# Reading an Antibody Interface on a HxlR-Type Domain, One Substitution at a Time

An exposed phenylalanine, with an aspartate beside it and an arginine within the same site, gives this target surface its character: a greasy patch edged by opposite charges. The target is an HTH hxlR-type domain-containing protein from Eubacteriales, and the binder is an antibody Fv with a heavy and a light chain. Structures and outcomes alike are computed, not measured: each effect comes from comparing the interface scores that a structure prediction model gives to two designs. Whether any design really binds is unknown.

Target sequence: MKPQTTMTEGFKLIHDIFRLRWIPEIISTIGEGYHGYNEILSQIDFLSNTELNRKLKVLLERNVIDKKESEGYYLNEFGEDLHHIFKHFSDMSDKYLT

Starting design, heavy then light: VH: DVKLQESGGGLVQPGGSLKLSCAASGFTFLLYSMSWVRQTPEKRLEWVAYIRAGDSDTYYPDTVKGRFTISRDNAKNTLYLQMNSLKEDTAMYYCARGKGPFPSGRAFAVWGAGTTVTVSS VL: DIQMTQSPSSLSASLGGKVTITCKASQDINNILAWYQHKPGKGPRLLIHYADKLEPGIPSRFSGSGSGRDYSFSISNLEPEDIATYYCLQRFSGATFGGGTKLEIK

The two are predicted to dock like this:
């Protein structure tokens, strides 16, 4: 078992997603129950239609979200794990920075 | 308890400058968008500045663009508003926080009690 | 710029009664509208966002509705603590507050 190689690949994958502008906001918005395109757009200040379209395409290609016809966008298992990571950062900050 | 406390208001001459501060506590400051909103003597509320979570993207209405600068010091949990070339800017200035850490919810969710700026010759 | 026309500018109502305040936007704002309560000496309080979503801790006697350009806000079973000025806010493009409605209880 070589957890160090797996961790490096996992970190790179997560980093390549998180560094994209708007991605943390979009993942969190979907994770809080906003699934429609206009619902997602309505929750993220200064996000344009062009940027939302582009970022939803990335999230679909990276298997973070799924689109359900007529229902909108949902986090899959990977997307739920990413959302959990964001929430854990908030919890850690509450413990150690406030 | 989430708290926002503005300070730095006062009397200033037209053309002058003033820097407002807003001390934040009870939440992870760097993860929240922050804004300044003012109430004029006519009791109108006006948005004047927005800074995205983190510290990179800022937005302003045309009425203050070029004169006001919003900034944040995430290590000190403090929001700032630098106001230059003051003119018709007399108001109570509030600092406000977004709804959540990503996303902001397009709302000014938590407000301080405000600090008064008076521009008078 | 999106303009918000809030009506009425003031109103008076009896305890236990119901009031309705309206905001009309100069263009479609896709339900990106919030309602605030403002009392002297305090910062505004967010009551409702996205036209009809009640904020945690806000009593259910507060409600919002509307779509497109036309939005309404209601308070039922009026209580003395509801004496305040109420504002709508659009956030579809920039931010524009309505002119406010001063509520008095007689």
């Amino acid at each position: 078992m070589k957890p160090q190689t797996t961790m490096t690949e996992g970190f790179k994958l997560i980093h390549d997603i998180f560094r994209l502008r708007w991605i943390p906001e979009i993942i969190s918005t979907i994770g809080e129950g906003y699934h429609g395109y206009n619902e997602i757009l309505s929750q993220i200040d200064f996000l344009s239609n062009t940027e939302l379209n582009r970022k939803l395409k990335v999230l679909l290609e990276r298997n973070v979200i799924d689109k359900k016809e007529s229902e909108g966008y949902y986090l899959n298992e990977f997307g739920e794990d990413l959302h959990h990571i964001f929430k854990h950062f908030s919890d850690m900050s509450d413990k150690y920075l406030t | 308890d989430v708290k926002l406390q503005e300070s730095g208001g006062g009397l200033v001459q037209p053309g002058g400058s003033l820097k407002l501060s807003c001390a934040a506590s009870g939440f992870t400051f760097l993860l929240y968008s922050m804004s300044w909103v003012r109430q004029t003597p006519e009791k109108r509320l006006e948005w004047v500045a927005y800074i995205r979570a983190g510290d990179s993207d800022t937005y302003y209405p045309d009425t203050v663009k070029g004169r006001f600068t919003i900034s944040r010091d995430n290590a000190k949990n403090t929001l700032y508003l630098q106001m230059n070339s003051l003119k018709e800017d007399t108001a109570m200035y509030y600092c406000a926080r977004g709804k959540g850490p990503f996303p902001s919810g397009r709302a000014f969710a938590v407000w301080g009690a405000g600090t008064t700026v008076t521009v008078s010759s | 710029d999106i303009q918000m026309t809030q009506s009425p500018s003031s109103l008076s109502a009896s305890l236990g009664g119901k009031v309705t305040i309206t905001c009309k936007a100069s263009q479609d704002i896709n339900n990106i509208l919030a309602w605030y309560q403002h009392k002297p000496g305090k910062g505004p309080r967010l009551l409702i966002h996205y036209a009809d979503k009640l904020e945690p801790g806000i009593p259910s006697r507060f409600s919002g509705s509307g779509s497109g350009r036309d939005y309404s806000f209601s308070i039922s079973n009026l209580e003395p603590e509801d004496i305040a000025t109420y504002y709508c806010l659009q956030r579809f493009s920039g931010a524009t507050f309505g002119g406010g409605t001063k509520l008095e209880i007689k």

Numbering runs sequentially along each chain, so it differs from the usual antibody schemes.

The phenylalanine is target Phe46, its neighbor is Asp45, and the arginine is Arg21. In the starting model, heavy Trp47, Tyr50 and Tyr59 lie against Phe46. Heavy Asp57 forms a salt bridge with Arg21, and light Arg91 forms one with Asp45. Heavy Arg106 reaches the target's backbone at Leu41, Ile44 and Leu47. Each mutant below is compared with the incumbent, the best design so far, and replaces it only by ranking higher.

## 1. Light position 50

The first mutant carries light p.Tyr50Lys, in CDR-L2. The calculation finds the substitution harmless, ranking it level with the starting design, which remains the incumbent. Tyr50 rests against target Glu39 and Ser42; Lys50 makes only slight contact with Ser42 and Gln43. The lost aromatic contact probably contributes little in this pose.

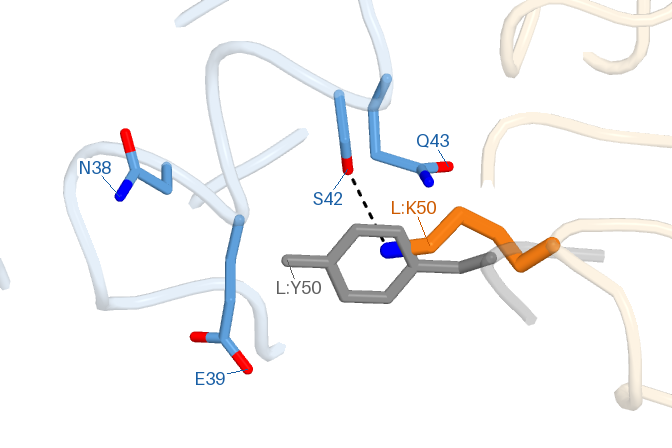
Light p.Tyr50Lys near target Asn38, Glu39, Ser42 and Gln43, with the old side chain in gray, the new one in orange and target residues in blue. The close-ups each come from a single predicted structure, whose polar contacts are dashed; the text goes by what most predictions agree on, which may be fewer bonds.

## 2. Heavy position 31, glutamine

Next comes heavy p.Leu31Gln, in CDR-H1. Predicted affinity is essentially unchanged, and the incumbent stays. Leu31 sits against target Ser90. Gln31 keeps that contact and adds a hydrogen bond to the backbone of Ser90. A polar side chain evidently fits here, but the extra bond brings no predicted gain.

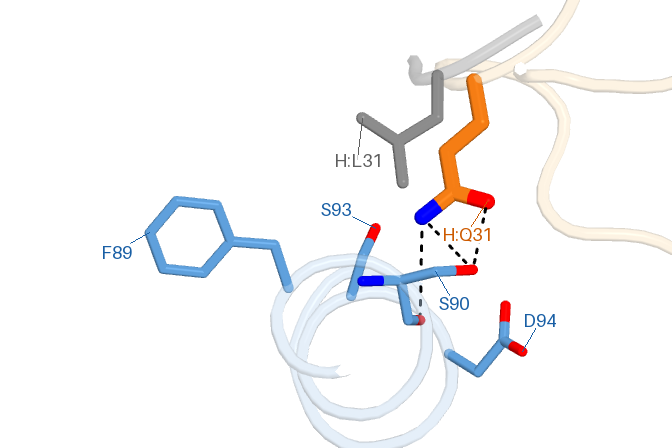
Heavy p.Leu31Gln near target Phe89, Ser90, Ser93 and Asp94.

## 3. Heavy position 31, arginine

At the same position, heavy p.Leu31Arg ranks higher and becomes the incumbent. Where Leu31 touches Ser90, Arg31 lies against target Asp94 and forms a salt bridge with it. Opposite charges are the likely reason for the gain. The whole pose shifts, however, so the credit is not purely local: heavy Arg52 loses its salt bridge with target Glu25, while heavy Leu30 gains contact with target Thr98.

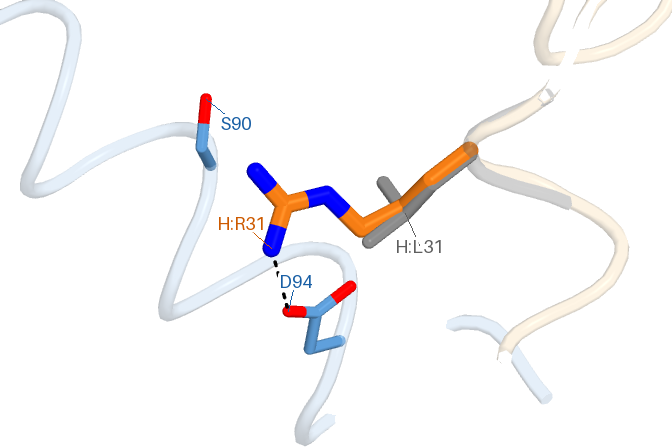
Heavy p.Leu31Arg near target Ser90 and Asp94, with the old binder laid onto the new pose.

## 4. Heavy position 57, tyrosine

Heavy p.Asp57Tyr, in CDR-H2, is disfavored by the calculation, so the arginine-bearing incumbent is kept. Asp57 pairs with target Arg21 in a salt bridge. Tyr57 gives that up and rests against target Phe46 instead. The new aromatic contact apparently does not repay the lost charge pairing.

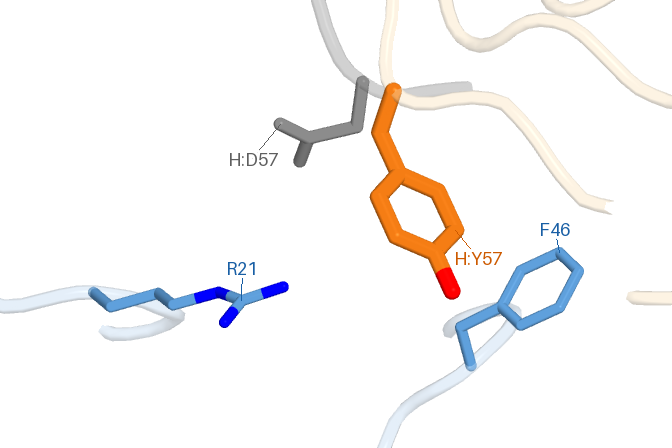
Heavy p.Asp57Tyr near target Arg21 and Phe46.

## 5. Three heavy positions together

This mutant combines heavy p.Tyr50Asn + p.Phe102Leu + p.Arg106Tyr. It ranks far lower than the incumbent, which stands. Before the change, Tyr50 touches target Asp45 and Phe46, Phe102 touches Glu25 and Ile44, and Arg106 bonds to the backbone of Leu41, Ile44 and Leu47. Afterwards the model cannot place the binder reliably, so there are no new contacts to interpret. Nor can the damage be assigned to any one of the three substitutions.

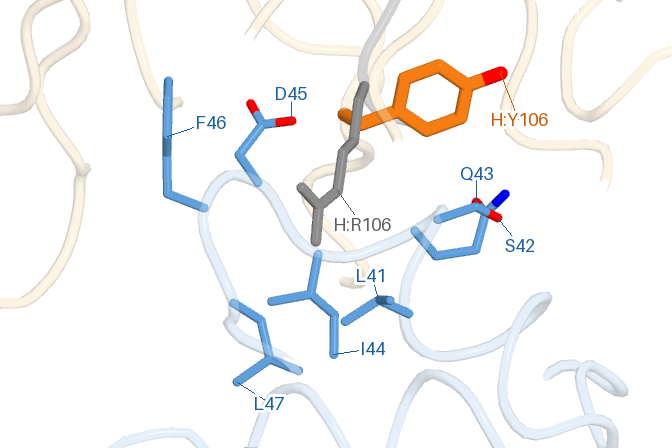
Heavy p.Arg106Tyr near target Leu41, Ser42, Gln43, Ile44, Asp45, Phe46 and Leu47.

## 6. Heavy position 57, glutamine

Heavy p.Asp57Gln is predicted to be harmful, and the incumbent holds. The salt bridge between Asp57 and target Arg21 disappears, and Gln57 finds no steady partner on the target. Glutamine is polar but uncharged, so this result, like that of tyrosine, suggests that the negative charge matters here.

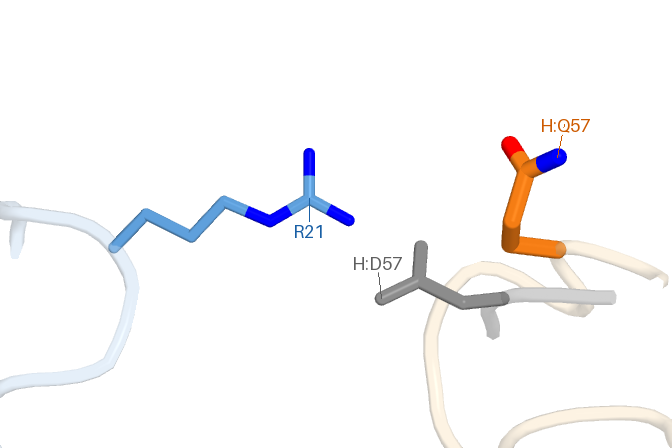
Heavy p.Asp57Gln near target Arg21.

## 7. Heavy position 104

With heavy p.Ser104Tyr, in CDR-H3, the ranking hardly moves, and the incumbent is unchanged. Ser104 has only a glancing contact with target Gln43. Tyr104 shares a backbone-to-backbone hydrogen bond with Gln43, while neighboring Gly105 loses its own backbone hydrogen bond to that residue. The large new side chain adds no recorded contact of its own, which fits the flat outcome.

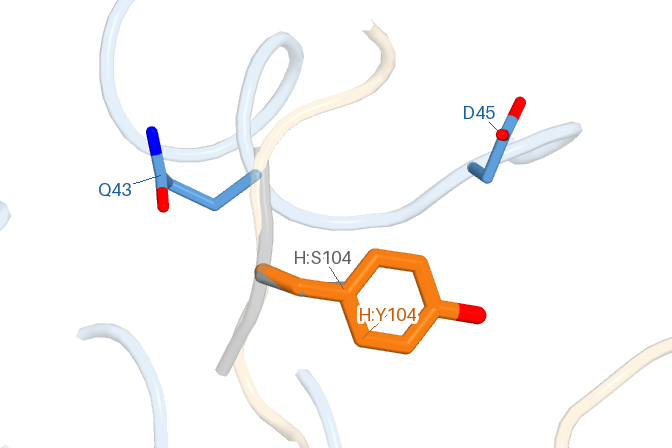
Heavy p.Ser104Tyr near target Gln43 and Asp45.

## 8. Light position 30

Light p.Asn30Gln, in CDR-L1, is favored by the calculation and joins heavy Arg31 in a new incumbent. Asn30 lies against target Asn38 and hydrogen-bonds to it. Gln30 keeps both interactions and adds a hydrogen bond to target Asn49. The same amide group on a longer side chain probably lets it serve both asparagines.

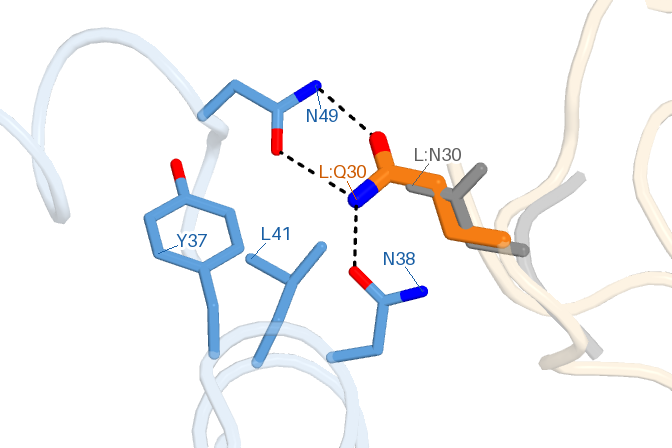
Light p.Asn30Gln near target Tyr37, Asn38, Leu41 and Asn49.

## 9. Heavy position 106, lysine

Heavy p.Arg106Lys, in CDR-H3, causes a large drop in predicted affinity, leaving the incumbent in place. Arg106 hydrogen-bonds to the target's backbone at Leu41, Ile44 and Leu47 and sits against Ser42 and Asp45. With Lys106 the model no longer settles on a dependable arrangement. Lysine keeps the positive charge, so charge alone seems not to be enough at this position.

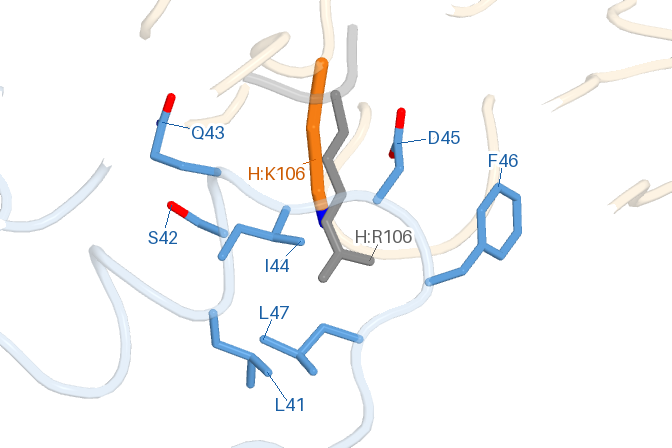
Heavy p.Arg106Lys near target Leu41, Ser42, Gln43, Ile44, Asp45, Phe46 and Leu47.

## 10. One heavy and two light positions

Here heavy p.Arg31Leu is joined by light p.Gln30Tyr + p.Asn31Lys. The combination ranks far lower, and the incumbent remains. Heavy Leu31 loses the salt bridge with target Asp94 and only grazes Ser93. Light Tyr30 loses the contacts with Asn38 and Asn49, while light position 31 has no steady target contact before or after. Two sets of favorable contacts vanish together, so their shares cannot be separated.

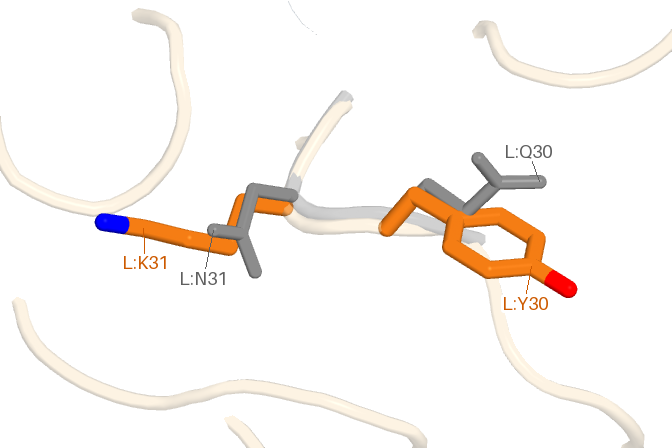
Light p.Gln30Tyr and p.Asn31Lys, with the old binder laid onto the new pose and no target residue close enough to be drawn.

## 11. Heavy position 50

Heavy p.Tyr50Val, in CDR-H2, is predicted to be harmless; the incumbent carries on with its tyrosine. Tyr50 touches target Asp45 and Phe46, whereas Val50 keeps only the contact with Phe46. A smaller hydrophobic side chain seems sufficient against the phenylalanine.

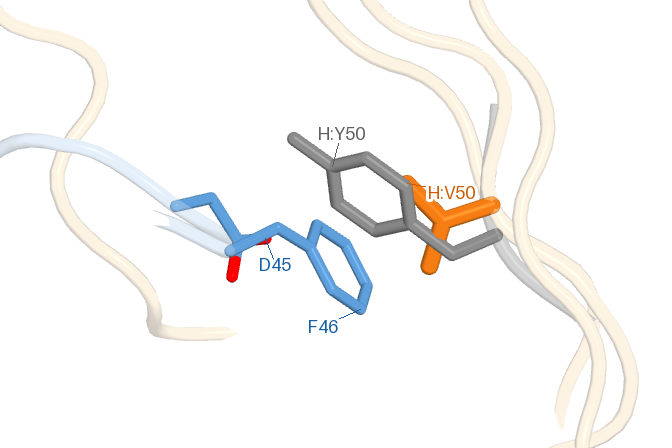
Heavy p.Tyr50Val near target Asp45 and Phe46.

## 12. Two heavy positions and one light

This mutant pairs heavy p.Tyr50Gln + p.Tyr59Phe with light p.Tyr50Arg. It is strongly disfavored, and the incumbent survives. Heavy Gln50 still touches target Phe46 and hydrogen-bonds to Asp45. Heavy Phe59 also stays against Phe46 but, lacking a hydroxyl, loses the hydrogen bond to target Arg21. Light Arg50 keeps Ser42 and gives up Asn38 and Glu39. Any of these changes could contribute, and none is isolated.

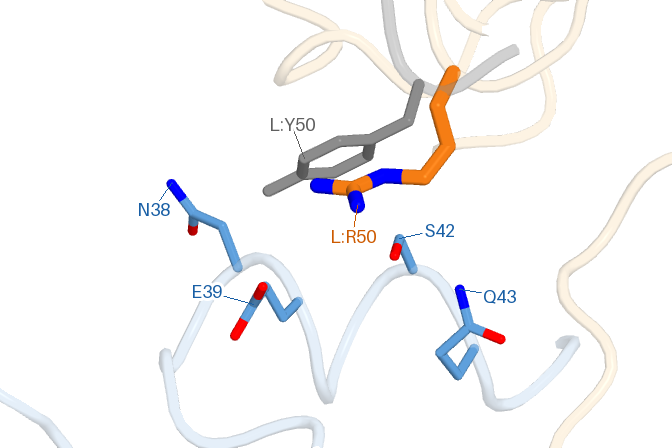
Light p.Tyr50Arg near target Asn38, Glu39, Ser42 and Gln43.

## 13. Another mixed set

Heavy p.Arg31Ser + p.Tyr59Trp and light p.Tyr50Asn arrive together. Predicted affinity falls sharply, and the incumbent is retained. Heavy Ser31 cannot form the salt bridge with target Asp94. Heavy Trp59 still covers Phe46 but loses the hydrogen bond to Arg21. Light Asn50 hydrogen-bonds to Ser42 without tyrosine's wider contacts. Again, the blame is shared among the three.

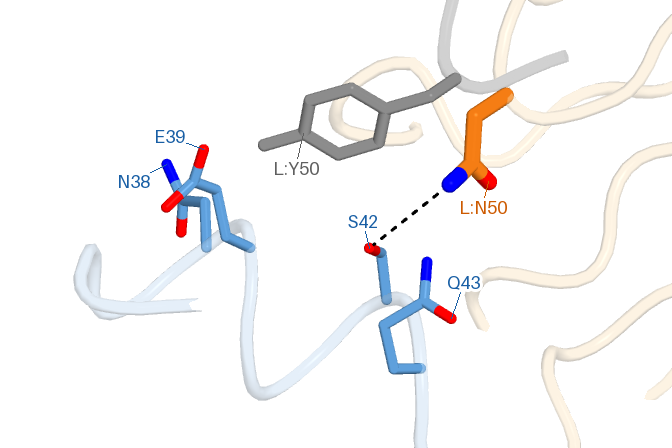
Light p.Tyr50Asn near target Asn38, Glu39, Ser42 and Gln43.

## 14. Heavy position 106, asparagine

Heavy p.Arg106Asn ranks lower than the incumbent, which is kept. Arg106's hydrogen bonds to three stretches of target backbone are gone, and Asn106 offers only a hydrogen bond from its own backbone to Asp45. The shorter, uncharged side chain probably cannot replace what arginine does.

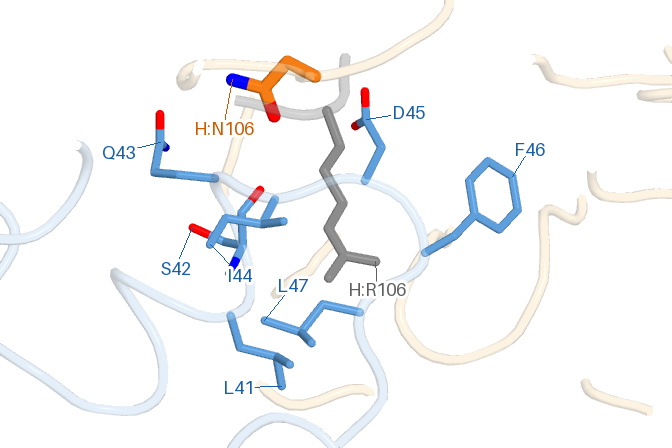
Heavy p.Arg106Asn near target Leu41, Ser42, Gln43, Ile44, Asp45, Phe46 and Leu47.

## 15. Heavy position 31, isoleucine

Heavy p.Arg31Ile, made alone, is predicted to be very harmful; the incumbent keeps its arginine. The salt bridge with target Asp94 is lost, and Ile31 merely brushes Ser90 and Ser93. An uncharged, hydrophobic side chain has nothing to offer the aspartate, which likely explains much of the fall.

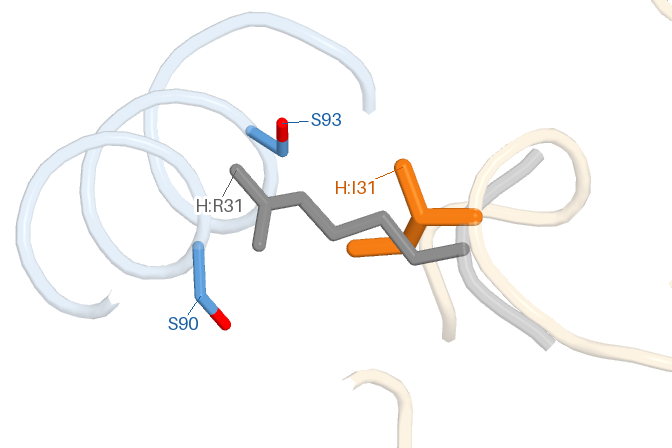
Heavy p.Arg31Ile near target Ser90 and Ser93, with the old binder laid onto the new pose.

## 16. Heavy position 106, glutamine

Heavy p.Arg106Gln drops far below the incumbent, which persists. Gln106 hydrogen-bonds to target Gln43, and its backbone bonds to Asp45, but arginine's bonds to the backbone of Leu41, Ile44 and Leu47 are missing. Those lost bonds are the likeliest cause. Why glutamine fares worse than asparagine is not clear from the contacts.

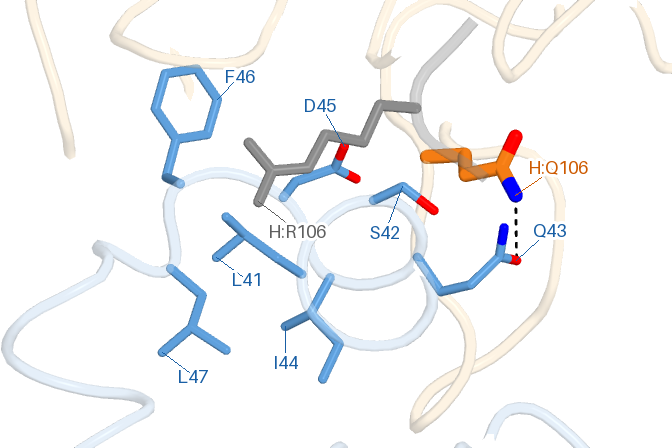
Heavy p.Arg106Gln near target Leu41, Ser42, Gln43, Ile44, Asp45, Phe46 and Leu47.

## 17. Three heavy loop positions

Heavy p.Tyr50Val + p.Ser56Asp + p.Ser104Asn ranks higher and becomes the incumbent. Val50 retains target Phe46, Asp56 has no steady target contact, and Asn104 touches Gln43 only lightly. Elsewhere, heavy Asp55 gains a salt bridge with target Arg21, and heavy Arg52 gains one with Glu25. Since p.Tyr50Val alone was neutral, it does not explain the gain by itself; the other two substitutions, or the combination, must matter, but which is unresolved.

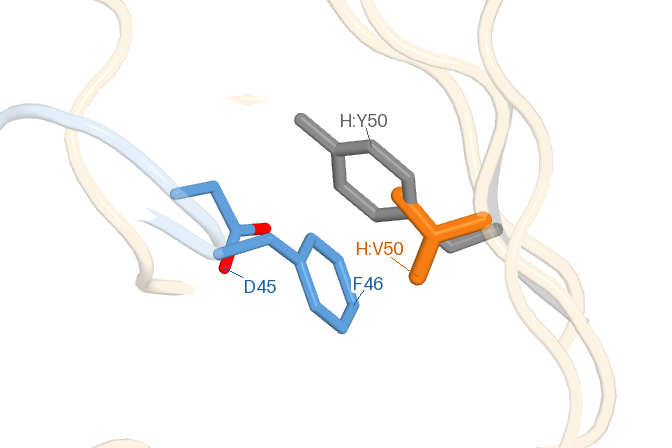
Heavy p.Tyr50Val near target Asp45 and Phe46.

## The final design

That mutant is the overall best, and it ranks far higher than the starting design. It carries heavy Arg31, Val50, Asp56 and Asn104, together with light Gln30.

Final design, heavy then light: VH: DVKLQESGGGLVQPGGSLKLSCAASGFTFLRYSMSWVRQTPEKRLEWVAVIRAGDDDTYYPDTVKGRFTISRDNAKNTLYLQMNSLKEDTAMYYCARGKGPFPNGRAFAVWGAGTTVTVSS VL: DIQMTQSPSSLSASLGGKVTITCKASQDIQNILAWYQHKPGKGPRLLIHYADKLEPGIPSRFSGSGSGRDYSFSISNLEPEDIATYYCLQRFSGATFGGGTKLEIK

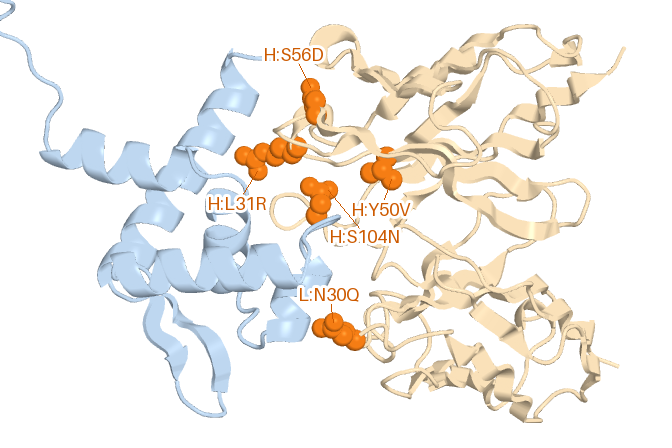
The whole final complex, with the target in pale blue, the binder in pale orange and the side chains that differ from the start as orange spheres.

## What this target wants from a binder

The predictions favor matching charges around a hydrophobic center. Heavy position 106 wants arginine: lysine, asparagine and glutamine all rank lower alone, and none shows arginine's bonds to the target's backbone. Heavy position 31 wants arginine too, facing Asp94 and, in the final model, Asp91 as well. Leucine and glutamine rank equally there in the starting design, and replacing the arginine with isoleucine is very costly.

Heavy position 57 wants a negative charge for target Arg21, since neither tyrosine nor glutamine makes up for its loss. Light position 30 favors glutamine, which reaches both Asn38 and Asn49.

Against Phe46, heavy position 50 accepts tyrosine or valine. Heavy Tyr59 also touches Phe46 and hydrogen-bonds to Arg21, but it was changed only in company, so its own weight is unknown. Light position 50 is similarly uncertain: lysine was harmless in the starting design, while arginine and asparagine appeared only in losing combinations.

What to avoid, then, is trading a charged partner of Arg21 or Asp94 for a neutral side chain, or assuming that another positive or polar residue can stand in for heavy Arg106.